# Mutating a nanobody against a universal stress protein

The target is a universal stress protein from Rhodanobacteraceae.

Target sequence: MHRESTEAQPKSLFRHLLLPIDGSDLSLRAFSMGLELAKTFDAKVLALHVVPPFNSFAYMTELLAATELSFSQQAVQTASRYLDEAKALAKAAQVPCECHYAFGERPHQAILDAVNEHHCDLIVMATHGWHGLNRLMLGSETQKVLLQSKIPVLVCR

Starting binder, a nanobody numbered sequentially along its chain: QLQLVESGGGLVQAGGSLRLSCTASGFTYLMGWFRQGPGKEREFVASINVPVGRTYYADSVKGRFTISRDNAKNTLYLQMNSLKSEDTAVYYCAASRLVSSDYVDSESGFYYWGKGTRVTVSS

Computed backbone of the complex, before any changes:
Amino acid sequence: MHRESTEAQPKSLFRHLLLPIDGSDLSLRAFSMGLELAKTFDAKVLALHVVPPFNSFAYMTELLAATELSFSQQAVQTASRYLDEAKALAKAAQVPCECHYAFGERPHQAILDAVNEHHCDLIVMATHGWHGLNRLMLGSETQKVLLQSKIPVLVCR
Amino acid sequence: QLQLVESGGGLVQAGGSLRLSCTASGFTYLMGWFRQGPGKEREFVASINVPVGRTYYADSVKGRFTISRDNAKNTLYLQMNSLKSEDTAVYYCAASRLVSSDYVDSESGFYYWGKGTRVTVSS
């Protein structure tokens, strides 16, 4: 006779990883690392792309004579492309993956909100290297996630 | 903290029309309507991917209900025409700051919920 309260199941250190992606080679390497960790912990992953605010693309949208709607459509198409690539990598690795995007005025906040909403227990993210020669290779959004996260963050170089 | 406030429910005769509204206290990118009839489980009615304006409808309401959004007022609408007694339910506004194409028509895609507004369709 078995009791429901009996704790027979092994404890996994991490069960649900949040893996931000932005289409860069560095974020893809961080994503691949996250998949290897998820395999190790028998965990699932959430792939997240944060769409920058409309004003961050104002130069490009002016060149295209685009409306706010046209910007949003192009941004969603880009997000879908990045997330389809992530989904394919996760499928090949046999890691369960949900793919989401968010619009965020503050990308670090969108990441932290997703952690709370999906109950993630580890963030695996890249540094932003194109500024790194002057700032030790750590991007401003990664710094903000590190400062504000209540769960572990693994930063991949 | 995101708040959703529904309004516009009431009593209406079969064949009539009613417009529901939902005001959100912050930006959301997937919004929708669900309903729970007497003795039934909550079911999907309609949703909209706000940035691109793509809409999704349950088969039972296609052609009768129209979902729309006023971005300036941060308000979601559900125009309900040709109402039937089967449409009697509590209608819930739902939203998410995250969008997944896999969950645009299921409760799993919506993380914030209003308290509901009652719609009664009399014969």

All structures and outcomes here are computed predictions, plausible but unconfirmed by measurement.

1. Q: How does Y29N rate as a change to the starting binder's predicted binding? A: Strongly beneficial, and this mutant becomes the template, the design that receives the next mutation. Like Tyr29, the binder's Asn29 rests against target Phe103 and hydrogen-bonds to its backbone, but it also reaches target Ala102. The smaller side chain may let the binder settle more snugly. Contacts shift elsewhere too: binder Ser96 gains a hydrogen bond to target Glu117, while binder Ser100 loses its bond to the target's Cys99 backbone.

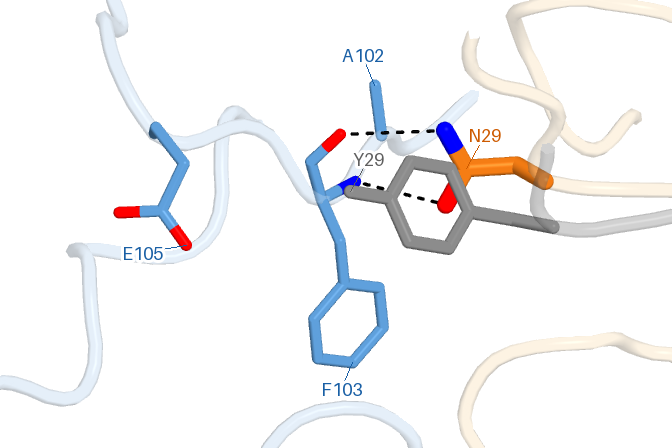
Y29N, with the old side chain in gray, the new one in orange, and target Ala102, Phe103 and Glu105 in blue. Here and below, any dashes link polar atoms that lie close in one sampled model; the text follows the consensus of the predictions, so the two can differ.

2. Q: True or false: with L98Y and V99S, the mutant is predicted to bind less well than the template. A: True, far less well. In the template, binder Leu98 lies against target Leu48, His100 and Ala114, while binder Val99 packs and pairs backbones with target Tyr101. The mutant cannot be placed reliably on the target. Tyrosine may be too bulky, or serine may support strand pairing poorly, but the effects cannot be separated.

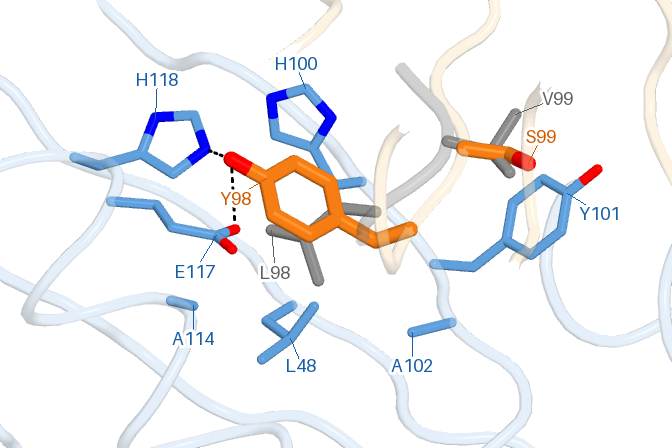
L98Y and V99S beside target Leu48, His100, Tyr101 and Ala114.

3. Q: Briefly, what does S100E do to predicted binding? A: Impairs it severely. Binder Ser100 sits against His100 in a target strand, and with glutamate no dependable bound arrangement emerges. The longer side chain may not suit this spot, and its charge could be repelled by nearby target Glu98.

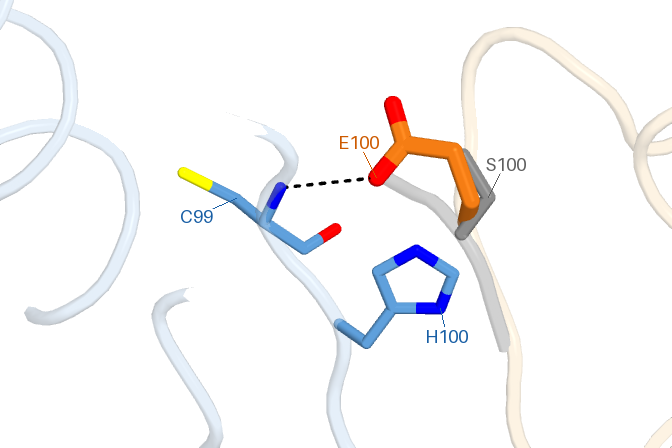
S100E next to target Cys99 and His100.

4. Q: After the P51G mutation, does predicted binding go down? A: No, it stays about level, and the template keeps proline. Binder Pro51 leans on target Phe103, whereas glycine only grazes that ring and target Ser72. Binder Val52 now meets Phe103 and binder Phe27 meets target Glu105, which may make up the difference.

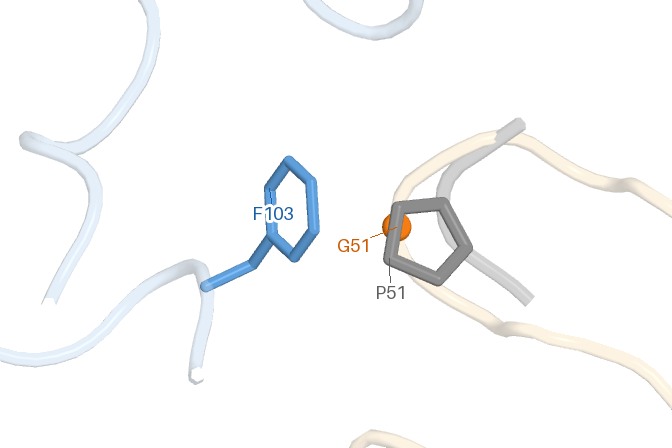
P51G beside target Phe103.

5. Q: How do N49V and P51K together rate for predicted binding? A: Beneficial, and both enter the template. Binder Val49 gives up the hydrogen bond that asparagine makes to target Tyr101 and hardly reaches it. Binder Lys51 keeps the contact with target Phe103 and adds a salt bridge to Glu68 in a target helix. Lysine's hydrocarbon stem and charged tip plausibly suit this pair of neighbours, though neither mutation is tested alone.

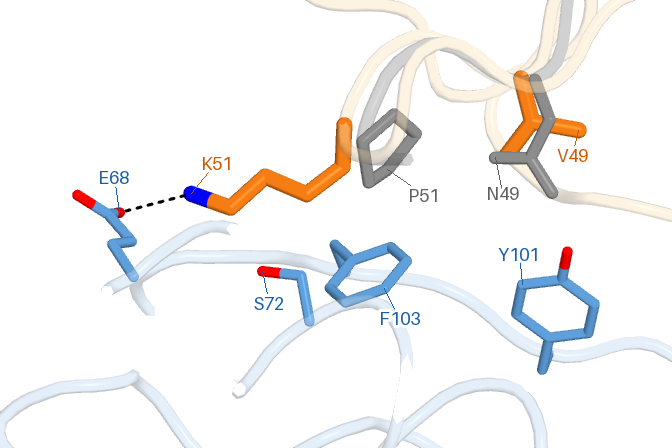
P51K and N49V with target Glu68, Ser72, Tyr101 and Phe103.

6. Q: True or false: K51L with D102Q weakens predicted binding. A: True, so the template stands. Binder Leu51 still touches target Phe103 but cannot form lysine's salt bridge to target Glu68. Replacing binder Asp102 with glutamine likewise removes a salt bridge to target Lys87. Losing either charge pair, or both, could account for the decline.

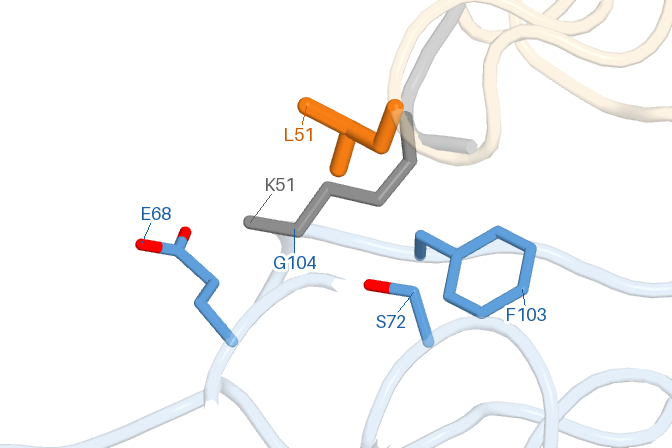
K51L among target Glu68, Ser72, Phe103 and Gly104.

7. Q: In brief, what do F27K and N29V do to modelled binding? A: Impair it greatly. Binder Phe27 has no stable contact in this template, and lysine merely brushes target Phe103, Gly104 and Glu105. Binder Val29 stays against Phe103 but loses asparagine's hydrogen bond there and its contact with target Ala102. Backbone pairing between binder Ser101 and target Cys99 also disappears. Position 29 is a likely contributor, although Lys27 may share the blame.

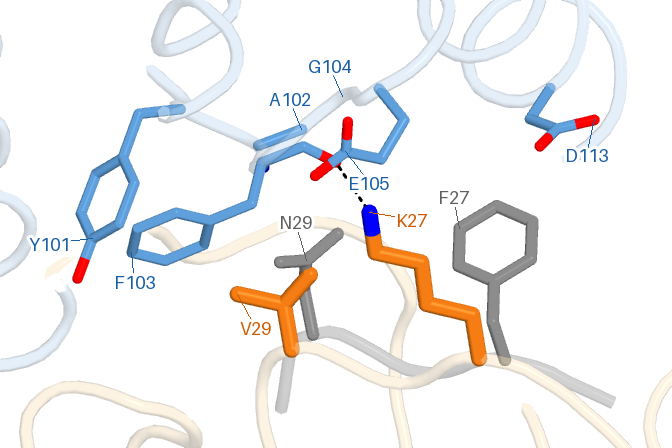
N29V and F27K near target Ala102, Phe103, Gly104 and Glu105.

8. Q: After N29Y, is binding expected to fall? A: Yes, it falls, and asparagine stays. The restored binder Tyr29 touches target Phe103, but here lacks both the hydrogen bond to its backbone and the contact with target Ala102. Taken with mutants 1 and 7, this suggests that the site favors a side chain both compact and able to hydrogen-bond.

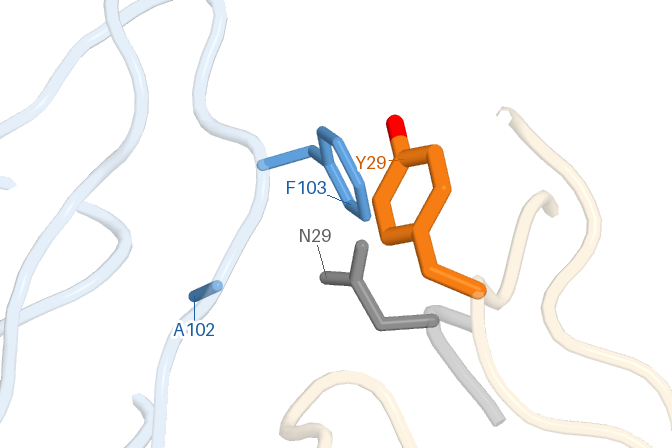
N29Y beside target Ala102 and Phe103.

9. Q: How does V52Q rate for predicted binding? A: Harmful. Binder Val52 nestles against Ser72 and Gln73 in a target helix and Phe103 in a target loop. Glutamine exchanges all of these for target Val76. A flexible, polar side chain is probably less suited to filling the space between helix and ring.

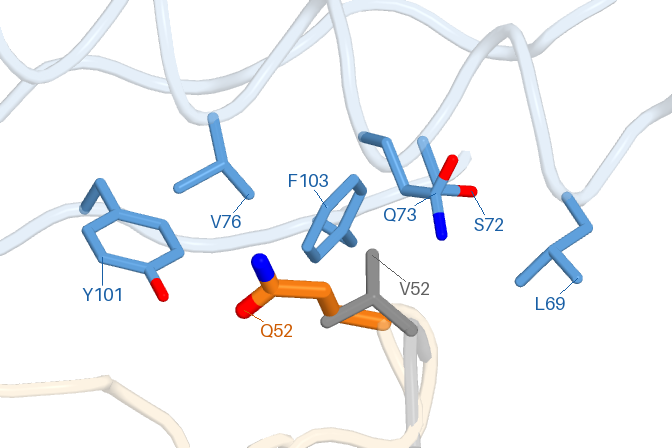
V52Q with target Ser72, Gln73, Val76 and Phe103.

10. Q: True or false: with L98S and Y111Q, predicted binding drops below the template's. A: False; it is about the same, and neither mutation is kept. Binder Ser98 loses leucine's contacts with target Leu48 and Ala114 but gains a hydrogen bond to target His100. Binder Gln111 lies against target Glu117 and His118, as tyrosine does. The new polar bond may offset the lost hydrophobic packing.

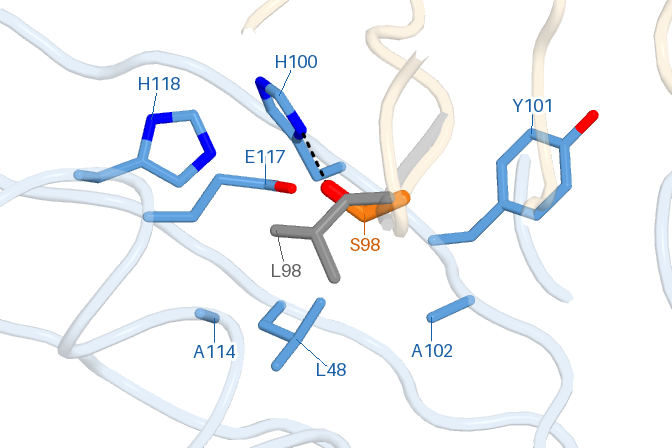
L98S among target Leu48, His100, Ala114, Glu117 and His118.

11. Q: Briefly, V52L and predicted binding? A: Little effect, so valine remains. Binder Leu52 preserves the contacts with target Ser72, Gln73 and Phe103 and extends to target Val76. Since glutamine also reaches Val76 yet fares worse, holding the original contacts seems to matter more than adding this one.

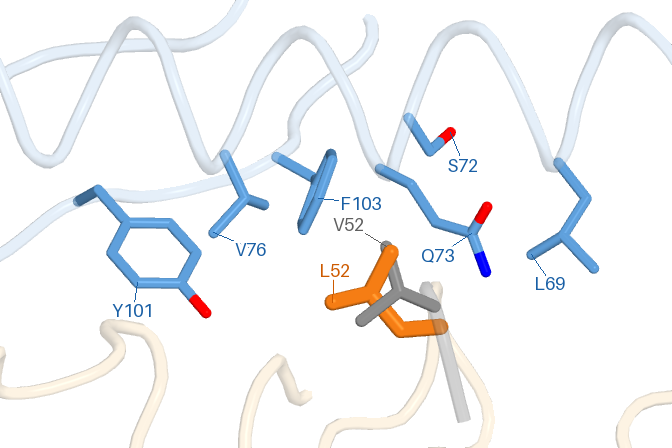
V52L with target Ser72, Gln73, Val76 and Phe103.

12. Q: Does computed binding go down after V99F? A: Yes, sharply. Binder Val99 lies against target Tyr101, their backbones hydrogen-bonded like neighbouring strands of a sheet. The mutant has no trustworthy bound structure, so its contacts cannot be read. Valine's branched side chain favors strand geometry, and a large ring may crowd the pairing.

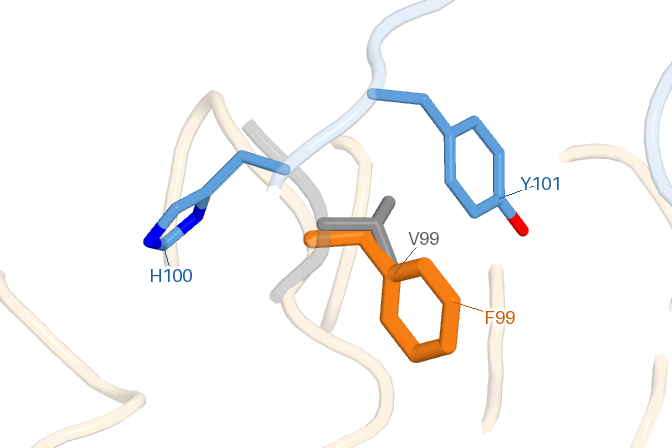
V99F next to target His100 and Tyr101.

13. Q: How does S100F rate as a change to predicted binding? A: Very harmful. Binder Phe100 retains serine's contact with target His100 and adds target Glu98. Meanwhile, target Glu117 loses hydrogen bonds with binder Ser96 and Arg97 and bonds to binder Tyr112 instead. These exchanges do not clearly explain so large a loss, but with S100E they suggest that the position needs a small residue.

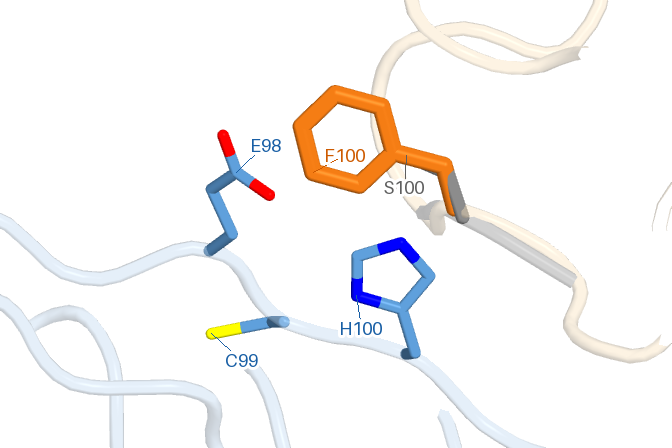
S100F beside target Glu98, Cys99 and His100.

14. Q: True or false: with L98T, the mutant is expected to bind less well than the template. A: False; it is predicted to bind better and becomes the template. Binder Thr98 loses leucine's contact with target Leu48, stays against target His100 and Ala114, and hydrogen-bonds to target His100, Glu117 and His118. Its backbone also bonds to Glu117, and binder Arg97 gains a salt bridge to target Asp113. Threonine's hydroxyl appears to satisfy these polar neighbours, while its methyl group may supply packing that serine lacks.

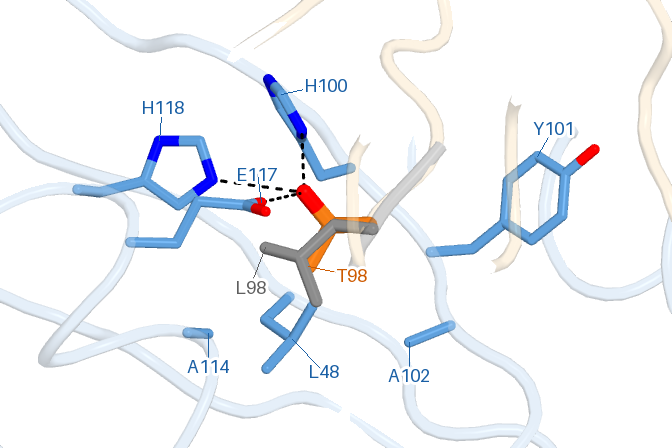
L98T among target Leu48, His100, Ala114, Glu117 and His118.

15. Q: In short, what do K51P and T98V do to predicted binding? A: Impair it badly. Binder Pro51 keeps target Phe103 but forfeits the salt bridge to target Glu68. Binder Val98, shaped like threonine but lacking its hydroxyl, touches target His100, Ala102 and His118 without any of threonine's hydrogen bonds. Both mutations remove polar interactions, and either could drive the loss.

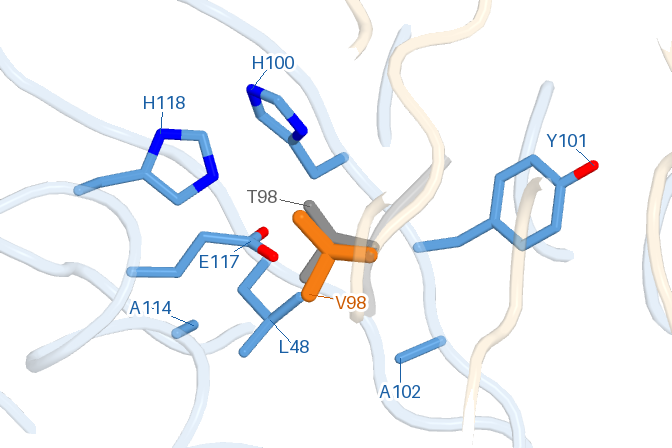
T98V with target His100, Ala102, Glu117 and His118.

16. Q: After S108R, does modelled binding decline? A: No, it holds roughly level, and serine stays. Binder Ser108 has no lasting contact with the target, whereas arginine forms a salt bridge to target Glu98. Exposure to water and the cost of restraining a long side chain may cancel the benefit.

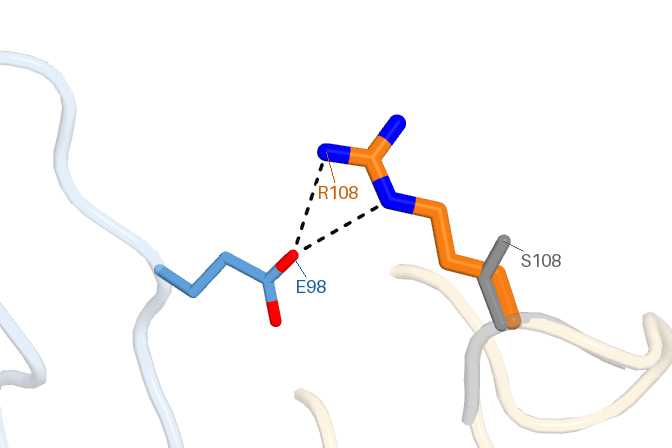
S108R beside target Glu98.

17. Q: How do V52Y and S101K together rate for predicted binding? A: About neutral, leaving the template unchanged. Binder Tyr52 keeps valine's contacts with target Ser72 and Gln73 and adds target Val76 and Phe103. Where binder Ser101 has no steady partner, lysine touches target Ser80 and Leu83, pairs backbones with target Cys99 and forms a salt bridge to target Asp84. The contacts do not explain why this broader interface brings no gain.

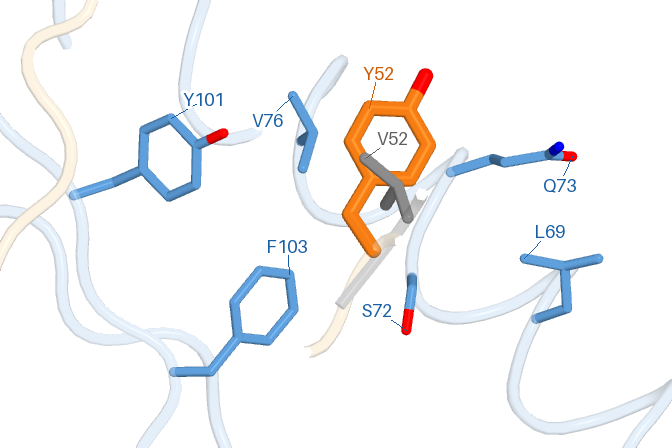
V52Y with target Ser72, Gln73, Val76 and Phe103.

The best design overall is mutant 14, which carries Y29N, N49V, P51K and L98T and is predicted to bind far better than the starting binder.

Final sequence: QLQLVESGGGLVQAGGSLRLSCTASGFTNLMGWFRQGPGKEREFVASIVVKVGRTYYADSVKGRFTISRDNAKNTLYLQMNSLKSEDTAVYYCAASRTVSSDYVDSESGFYYWGKGTRVTVSS

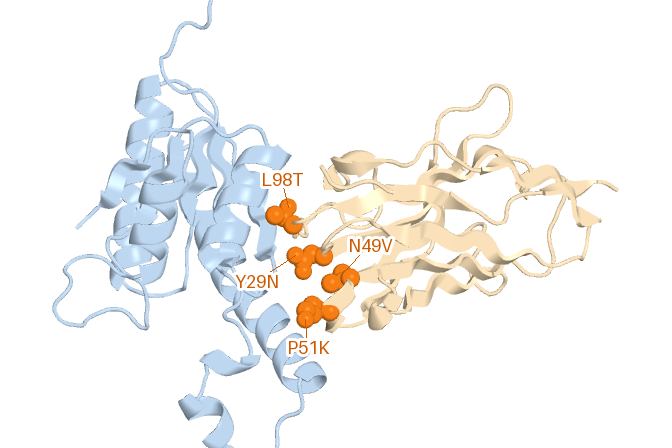
The whole final complex, with the target in pale blue, the binder in pale orange, and side chains that differ from the start as orange spheres.

The predictions favor a binder that lays compact side chains along the target strand containing His100 and Tyr101. Binder position 98 does best with threonine, which hydrogen-bonds to target His100, Glu117 and His118. Position 99 favors valine, paired with target Tyr101, and position 100 a small serine.

Around target Phe103, the favored binder residues are a compact, hydrogen-bonding asparagine at 29 and a hydrophobic valine or leucine at 52. Lysine at 51, introduced together with valine at 49, reaches target Glu68. The best design also pairs binder Arg97 with target Asp113 and binder Asp102 with target Lys87.

In the binder, the predictions argue against phenylalanine at 99 or 100, glutamate at 100, tyrosine at 29 and glutamine at 52, as well as paired mutations that strip polar interactions from 51 together with 98 or 102. Mutants with extra salt bridges from 101 or 108 show no predicted gain, so added contact alone is not enough.